Designing a minibinder against a Bacteroidales DUF2147 protein

The target, a DUF2147 domain-containing protein or one domain of it: MSYPLVGLNKIYVFFVFTLCSVSTMAQSYLGVWEQINNDGQKGALVRIEKSSRANTYVGTIIHVFRYPQDILCTHCKGELHNKPVVGMQFMYDMEYKKGELVNGKIIDVKTGKTYYTKLSYNKQDDALLMRASVDASGFIGETQVWKRYK

The starting binder, 91 residues long: MIEYIKKKLREIKKEAKNLEDMEERLEKYFKELYKENEEIFAKMNLEEFRKFFDKIFLSDPEFLDEFDADEINVIVKSALKIWKEFKEENQ

Computed backbone of the complex, before any changes:
């Protein structure tokens, strides 16, 4: 009869539980979000996911509500010019810092203009606050509230 | 007032030798602006102050496009810094 195995299992389980954090985790931002325009109408479904670079997050348009799914970004610059909006990684370079996704860029696919972006998570409403701004500090800009999509 | 501010921002950009010189000129201008319009700027909270600058830039995309990202960042930095100092002096 062996008793040592029981003691090891208890120690292992206890150490696993000590890693819980108190702040908003980067996982809270992951998934599909319903982007709501400032006029209150649905704009797109956006998938937020971790990129291949460490601590870097991206947002991809996976569906558009008010346009054909084959709509092109006619005003986008460079290699994105006339590329499909659906499948476009229009949010990029976002970094997880102190509970927020910061220092990112977002492309307004209607105008082709790029803005700074910062995301906060409202745990109570399970909502994503997307700030888009013309300045890096987030001062001059607009905030949209996005709802989690399943 | 907004059209006059736009005119002054254009003049400062045109006259500035570099971003550092632009920042120095902007700080002088914003000190003058807030002092001369104390009844407006002293009563603003931060959100009202942000919305005031939204009217200058977001409501006028052509004017916004006259400035590059570094210039916009210096304008915002200067406007906020000097406004906070002004608010402290008027409390």
């Amino acid at each position: 009869m062996s008793y040592p195995l029981v003691g090891l299992n208890k120690i292992y389980v206890f150490f696993v539980f000590t890693l819980c954090s108190v702040s908003t985790m980067a996982q809270s931002y992951l998934g599909v979000w319903e982007q709501i325009n400032n006029d209150g109408q649905k704009g797109a479904l956006v998938r937020i996911e971790k990129s291949s670079r460490a601590n870097t997050y991206v947002g991809t348009i996976i569906h558009v509500f008010r346009y054909p799914q084959d709509i092109l970004c006619t005003h986008c610059k460079g290699e994105l010019h006339n590329k499909p909006v659906v499948g476009m990684q229009f949010m990029y370079d976002m970094e997880y810092k102190k509970g927020e996704l910061v220092n990112g860029k977002i492309i307004d696919v209607k105008t082709g203009k790029t803005y700074y972006t910062k995301l906060s998570y409202n745990k109570q409403d399970d909502a994503l606050l997307m700030r888009a701004s013309v300045d890096a500090s987030g001062f001059i800009g607009e905030t949209q509230v996005w709802k989690r999509y399943k | 007032m907004i059209e006059y501010i736009k005119k002054k921002l254009r003049e400062i950009k045109k006259e500035a030798k570099n971003l550092e010189d632009m920042e120095e000129r902007l700080e002088k201008y914003f000190k003058e602006l807030y002092k001369e319009n104390e009844e407006i700027f002293a009563k603003m909270n931060l959100e009202e102050f942000r919305k005031f600058f939204d009217k200058i830039f977001l409501s006028d995309p052509e004017f916004l496009d006259e400035f590059d990202a570094d210039e916009i960042n210096v304008i915002v930095k200067s406007a906020l810094k000097i406004w906070k100092e002004f608010k402290e002096e008027n409390q």

The site combines a target loop bearing hydrophobic Val134, Phe139 and Ile140 with strands carrying Lys105, Lys113, Tyr116 and Arg131. The binder meets it with helices 4, 5 and 6. All structures and binding outcomes here are computed, and none has been tested by experiment. Each design makes replacements in the best design so far, initially the starting binder, and is compared with it.

Does binding survive changing phenylalanine 49 to valine and asparagine 73 to serine? No, it is predicted to weaken greatly. Originally, Phe49 rests against the target's Phe139, and Asn73 hydrogen-bonds to the backbone of the target's Ala136. Shorter side chains may fall short of these partners, but the model finds no reliable placement for the binder, so the cause is uncertain.

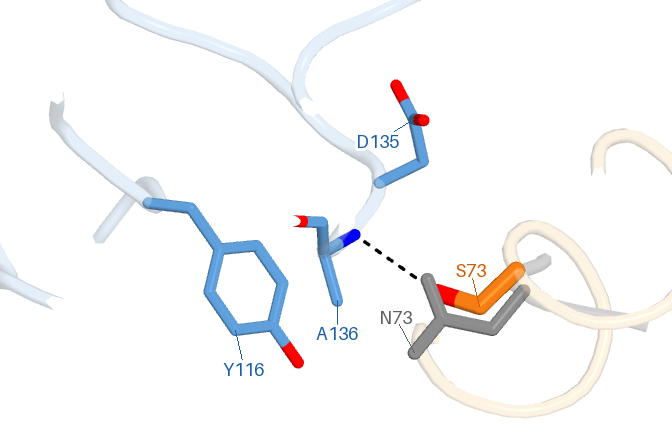
Asparagine 73 to serine near the target's Tyr116, Asp135 and Ala136, with the old side chain gray, the new one orange and target residues blue. The close-ups each come from a single predicted structure, whose polar contacts are dashed; the discussion ignores those that don't recur across predictions.

Does changing leucine 58 to lysine and leucine 80 to arginine enhance or reduce affinity? It reduces predicted affinity. Lys58 trades packing on the target's Ile140 and Gly141 for a hydrogen bond to the Gly141 backbone. Arg80 still meets the target's Phe139, but the binder's Phe53 loses both Phe139 and Ile140. Charged side chains probably make a poorer cover for this greasy loop.

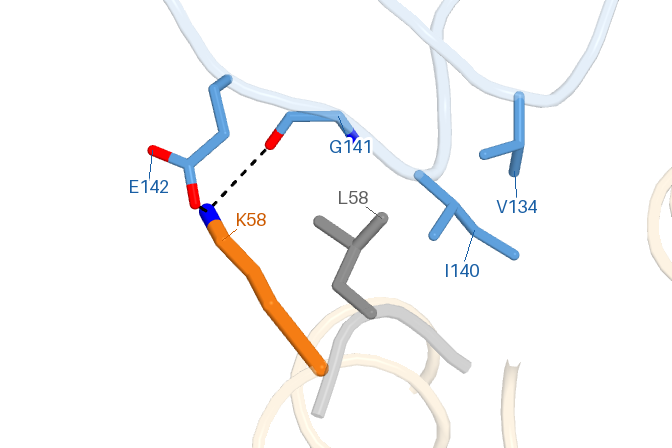
Leucine 58 to lysine near the target's Ile140 and Gly141.

With phenylalanine 53 to serine and valine 76 to lysine, is the binder a weaker or stronger partner? Much weaker, the prediction suggests. Both original residues touch the target's Phe139 and Ile140, and Val76 also meets its Asp135. No dependable complex emerges, plausibly because a small polar group and a charge now occupy the hydrophobic center of the interface.

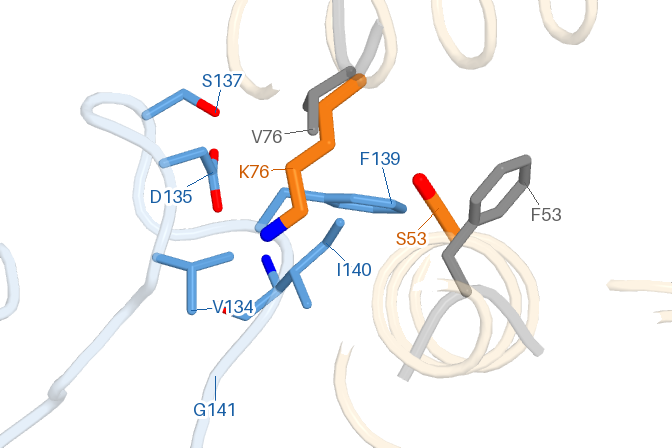
Valine 76 to lysine and phenylalanine 53 to serine, laid onto the earlier design's pose near the target's Phe139 and Ile140.

How do leucine 64 to phenylalanine and leucine 80 to tyrosine affect binding? Negatively, by the model's estimate. Phe64 keeps the target's Val134 and adds its Lys113 and Tyr115, while Tyr80 stays on its Phe139. Despite some gains elsewhere, the binder's Phe53 loses Phe139, and its Phe57 and Leu58 lose Ile140. The larger rings may shift the binder off the loop's hydrophobic residues.

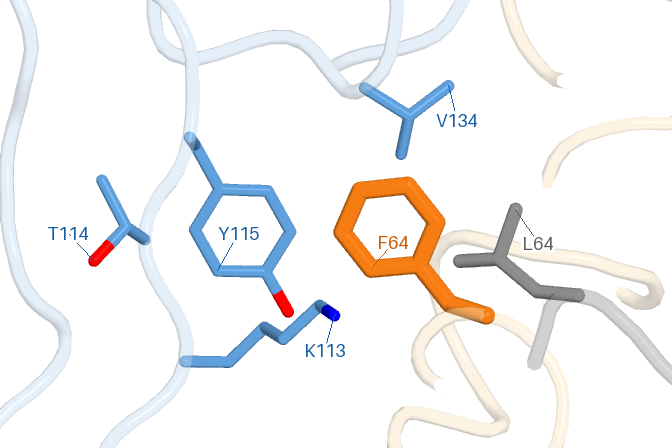
Leucine 64 to phenylalanine near the target's Lys113, Tyr115 and Val134.

Is binding preserved, improved or reduced after phenylalanine 49 to tyrosine and leucine 80 to tyrosine? It is predicted to be reduced. Both positions touch the target's Phe139 before and after, so the contacts do not explain the decline. Burying hydroxyl groups beside that ring could carry a cost.

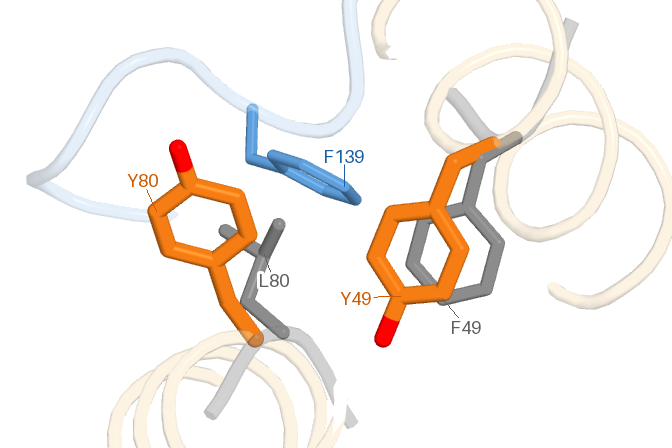
Phenylalanine 49 to tyrosine and leucine 80 to tyrosine around the target's Phe139.

Would a design with lysine 31 to alanine and aspartate 65 to methionine be preferred? No, the best design so far is expected to bind better. Position 31, on helix 2, has no lasting target contact either way. Asp65 forms a salt bridge with the target's Lys113, and neutral Met65 offers no steady contact in its place. The lost charge pair is the likelier cause.

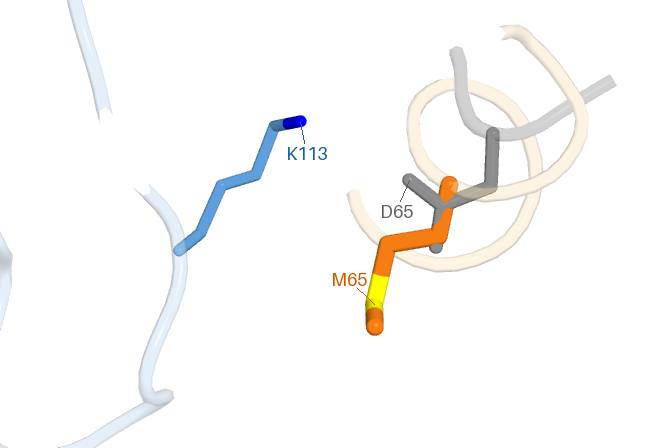
Aspartate 65 to methionine near the target's Lys113.

Does binding hold up after alanine 69 to methionine and isoleucine 72 to methionine? Yes, and it is predicted to improve. Ala69 only grazes the target's Tyr116, whereas long, flexible Met69 lies across its Lys105, Thr114, Tyr115 and Tyr116. Met72 keeps the target's Val134 but gives up Asp135. The binder's Leu64 gains the target's Lys113, while Phe53 loses Phe139. Wider coverage of the strands may help, though neither replacement is tested alone. Both carry forward into the new best design so far.

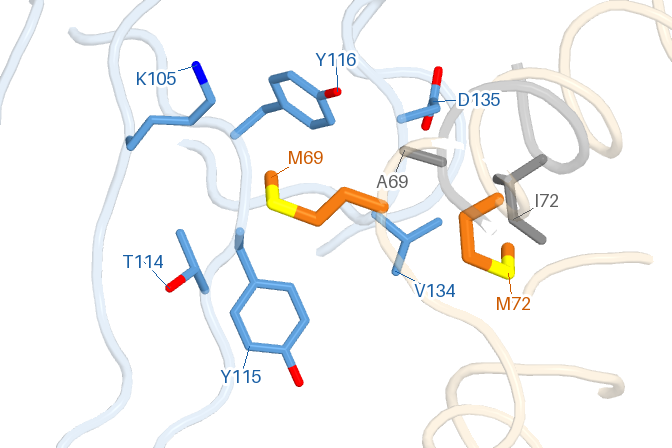
Alanine 69 to methionine and isoleucine 72 to methionine near the target's Lys105, Tyr116 and Val134.

Are arginine 50 to threonine and methionine 69 to glutamate together affinity-enhancing, affinity-reducing or neutral? Strongly affinity-reducing, as modeled. Thr50 escapes the like charge of the target's Arg131 and still touches its Phe139, but loses arginine's hydrogen bond to that residue's backbone. Glu69 gains a salt bridge to the target's Lys105 and a hydrogen bond to Tyr116, while leaving Thr114 and Tyr115. The binder's Leu46 and Met72 also lose their hold on the loop. The new polar bonds apparently cannot repay these losses.

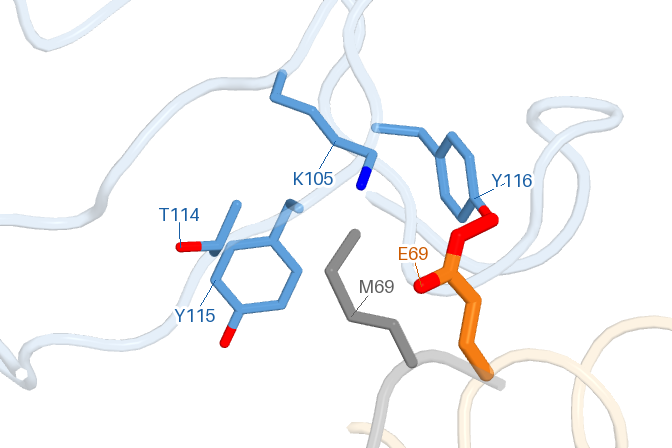
Methionine 69 to glutamate near the target's Lys105 and Tyr116.

Do phenylalanine 49 to leucine and leucine 58 to tyrosine make a weaker or stronger partner? Neither, according to the model. Leu49 keeps a hydrophobic contact with the target's Phe139. Tyr58 leaves the target's Ile140, stays on Gly141, and both touches and hydrogen-bonds to Glu142. The exchange seems roughly even, and neither replacement is kept.

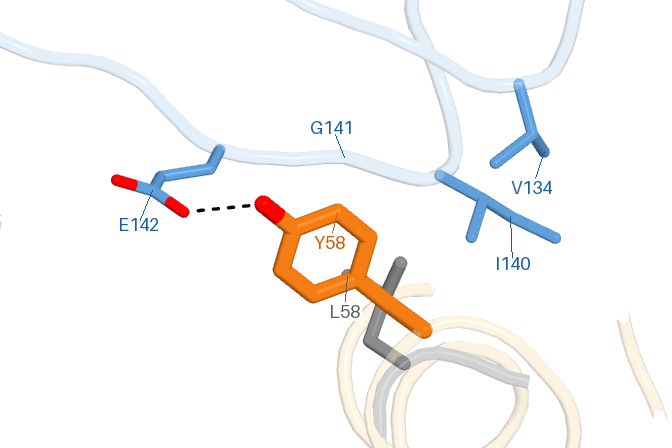
Leucine 58 to tyrosine near the target's Ile140, Gly141 and Glu142.

What is the impact of tyrosine 29 to phenylalanine and glutamate 32 to lysine? Negligible, by prediction. Both sit on helix 2 and make no stable target contact before or after, which may be why even a charge reversal matters little. The best design so far stands.

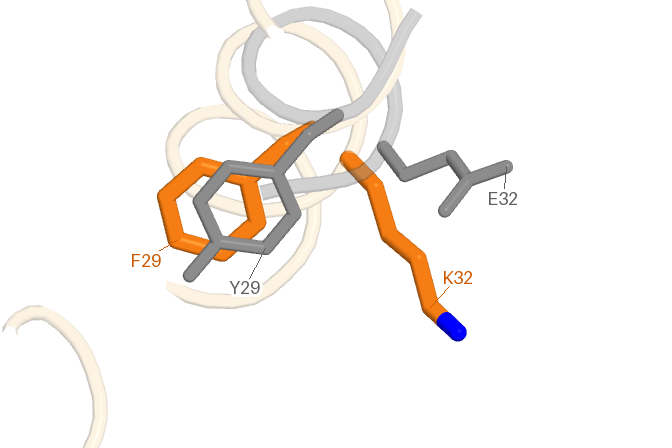
Tyrosine 29 to phenylalanine and glutamate 32 to lysine, with no target residue near enough to draw.

Following phenylalanine 49 to leucine and arginine 50 to valine, is binding preserved, improved or reduced? Computed binding is reduced. This time Leu49 loses the target's Phe139, and Val50 merely brushes the loop, without arginine's backbone hydrogen bond. The binder's Leu46, Phe53 and Val76 also shed loop contacts. Since Leu49 is tolerated alongside Tyr58, suspicion falls on short, branched Val50.

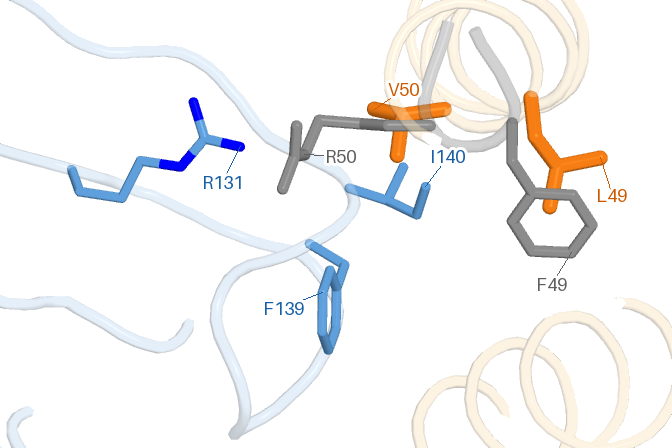
Arginine 50 to valine and phenylalanine 49 to leucine near the target's Arg131, Phe139 and Ile140.

Would leucine 58 to threonine and methionine 69 to serine be preferred for engaging the target? No, the two designs are expected to bind about equally, so the earlier one stays. Thr58 loses steady contact with the loop, and Ser69 touches only the target's Tyr116. New hydrogen bonds, from the binder's Asp70 to Tyr116 and from its Leu64 backbone to the target's Lys113, may compensate, as may Arg50 moving away from the target's Arg131. Broad packing by Met69 thus appears dispensable in this setting.

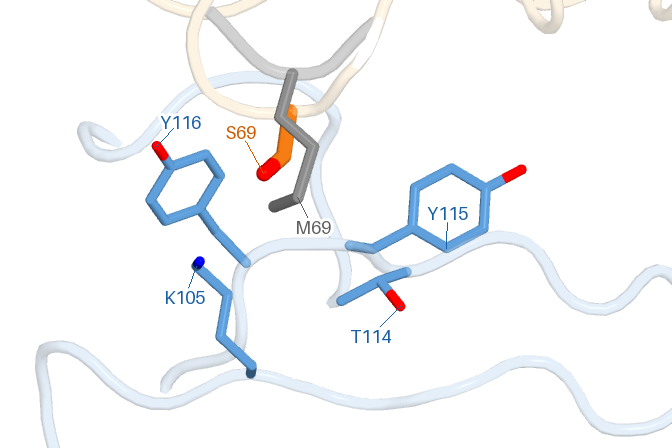
Methionine 69 to serine near the target's Lys105, Thr114, Tyr115 and Tyr116.

Does binding survive phenylalanine 49 to serine and valine 76 to isoleucine intact? No, it weakens in the model. Ser49 hardly reaches the target's Phe139, whereas Ile76 retains valine's contacts with the target's Asp135, Phe139 and Ile140. Lost hydrophobic cover at 49 is the simpler explanation, although crowding at 76 remains possible.

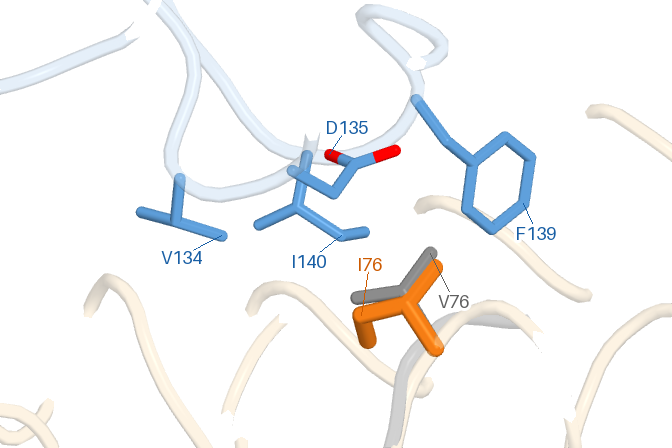
Valine 76 to isoleucine near the target's Asp135, Phe139 and Ile140.

Do leucine 46 to phenylalanine and asparagine 73 to phenylalanine raise or lower affinity? They lower predicted affinity sharply. Leu46 sits against the target's Phe139, and Asn73 at this stage hydrogen-bonds to both its Tyr116 and its Ala136 backbone. A phenyl ring cannot form those bonds, and either ring may be too bulky. The binder finds no convincing position, so this remains an inference.

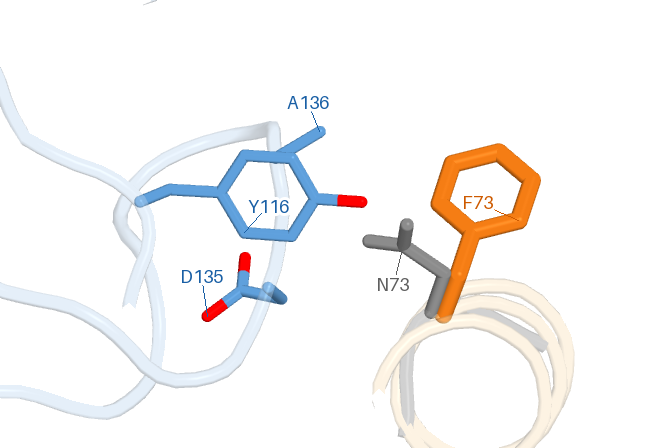
Asparagine 73 to phenylalanine near the target's Tyr116 and Ala136.

Is a design with isoleucine 12 to valine and asparagine 73 to threonine a weaker or stronger partner? Stronger, the prediction suggests. Position 12, on helix 1, stays clear of the target. Thr73 gives up the target's Tyr116 but keeps the hydrogen bond to its Ala136 backbone and now nestles against that residue. Threonine's hydroxyl plus a methyl, which serine lacks, may suit this spot, though Val12 could contribute indirectly. Both replacements join the best design so far.

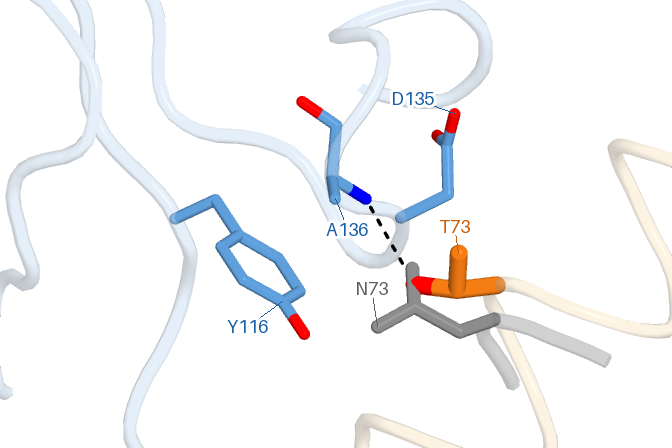
Asparagine 73 to threonine near the target's Tyr116, Asp135 and Ala136.

How does binding respond to arginine 50 to proline and threonine 73 to isoleucine? Very negatively, in the prediction. Arg50 lies against the target's Phe139, and Thr73 bonds to its Ala136 backbone. Proline may distort helix 4, and isoleucine has no hydroxyl for that bond. The modeled complex is too uncertain to show new contacts.

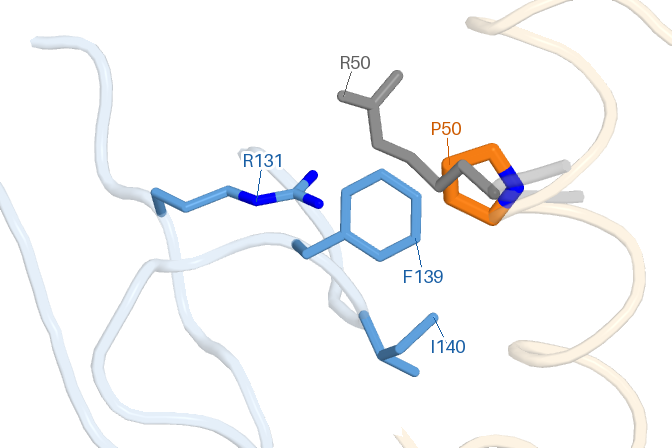
Arginine 50 to proline near the target's Arg131 and Phe139.

Is binding preserved, improved or reduced by arginine 50 to glycine and aspartate 54 to isoleucine? It is predicted to be greatly reduced, with no trustworthy binding arrangement. Glycine removes the side chain that covers the target's Phe139 and may loosen helix 4. Asp54 only skims the target's Phe139, Ile140 and Gly141 by now, so the effect of a hydrophobic residue there is hard to judge.

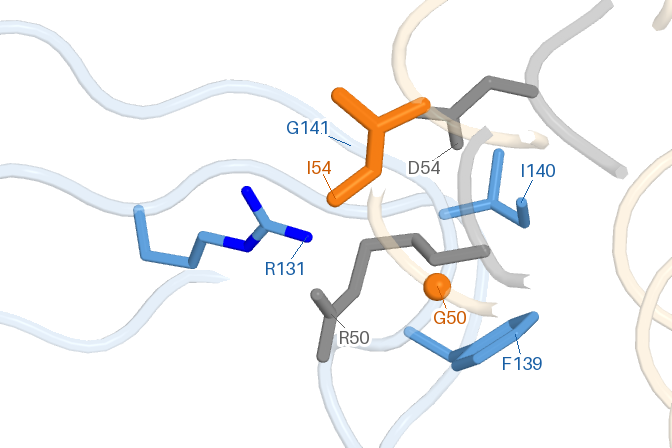
Aspartate 54 to isoleucine and arginine 50 to glycine near the target's Arg131, Phe139, Ile140 and Gly141.

The best design overall carries isoleucine 12 to valine, alanine 69 to methionine, isoleucine 72 to methionine and asparagine 73 to threonine. It is predicted to bind far better than the starting binder, with a confidently modeled interface.

Its sequence: MIEYIKKKLREVKKEAKNLEDMEERLEKYFKELYKENEEIFAKMNLEEFRKFFDKIFLSDPEFLDEFDMDEMTVIVKSALKIWKEFKEENQ

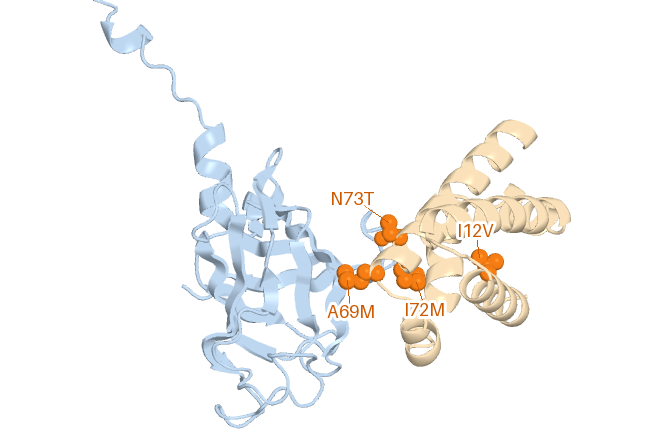
The final complex, with the target pale blue, the binder pale orange and side chains that differ from the start as orange spheres.

The predictions favor hydrophobic cover for the target's Phe139 and Ile140, supplied by the binder's Leu46, Phe49, Phe53, Phe57, Val76 and Leu80, with Leu64 and Met72 on the target's Val134. They also favor a long arginine at 50 despite the target's nearby Arg131, an acid at 65 facing its Lys113, and threonine at 73 to bond with and pack against its Ala136. Methionine at 69 covers the strands well, although that position and 58 show some tolerance.

Because the replacements come in pairs, individual effects remain uncertain. Still, the predictions argue against charged or small polar residues at 49, 53 and 76, arginine or tyrosine at 80, shortening Arg50, and bulky nonpolar residues at 73. An added salt bridge or hydrogen bond seems a poor trade when packing on the loop is lost with it.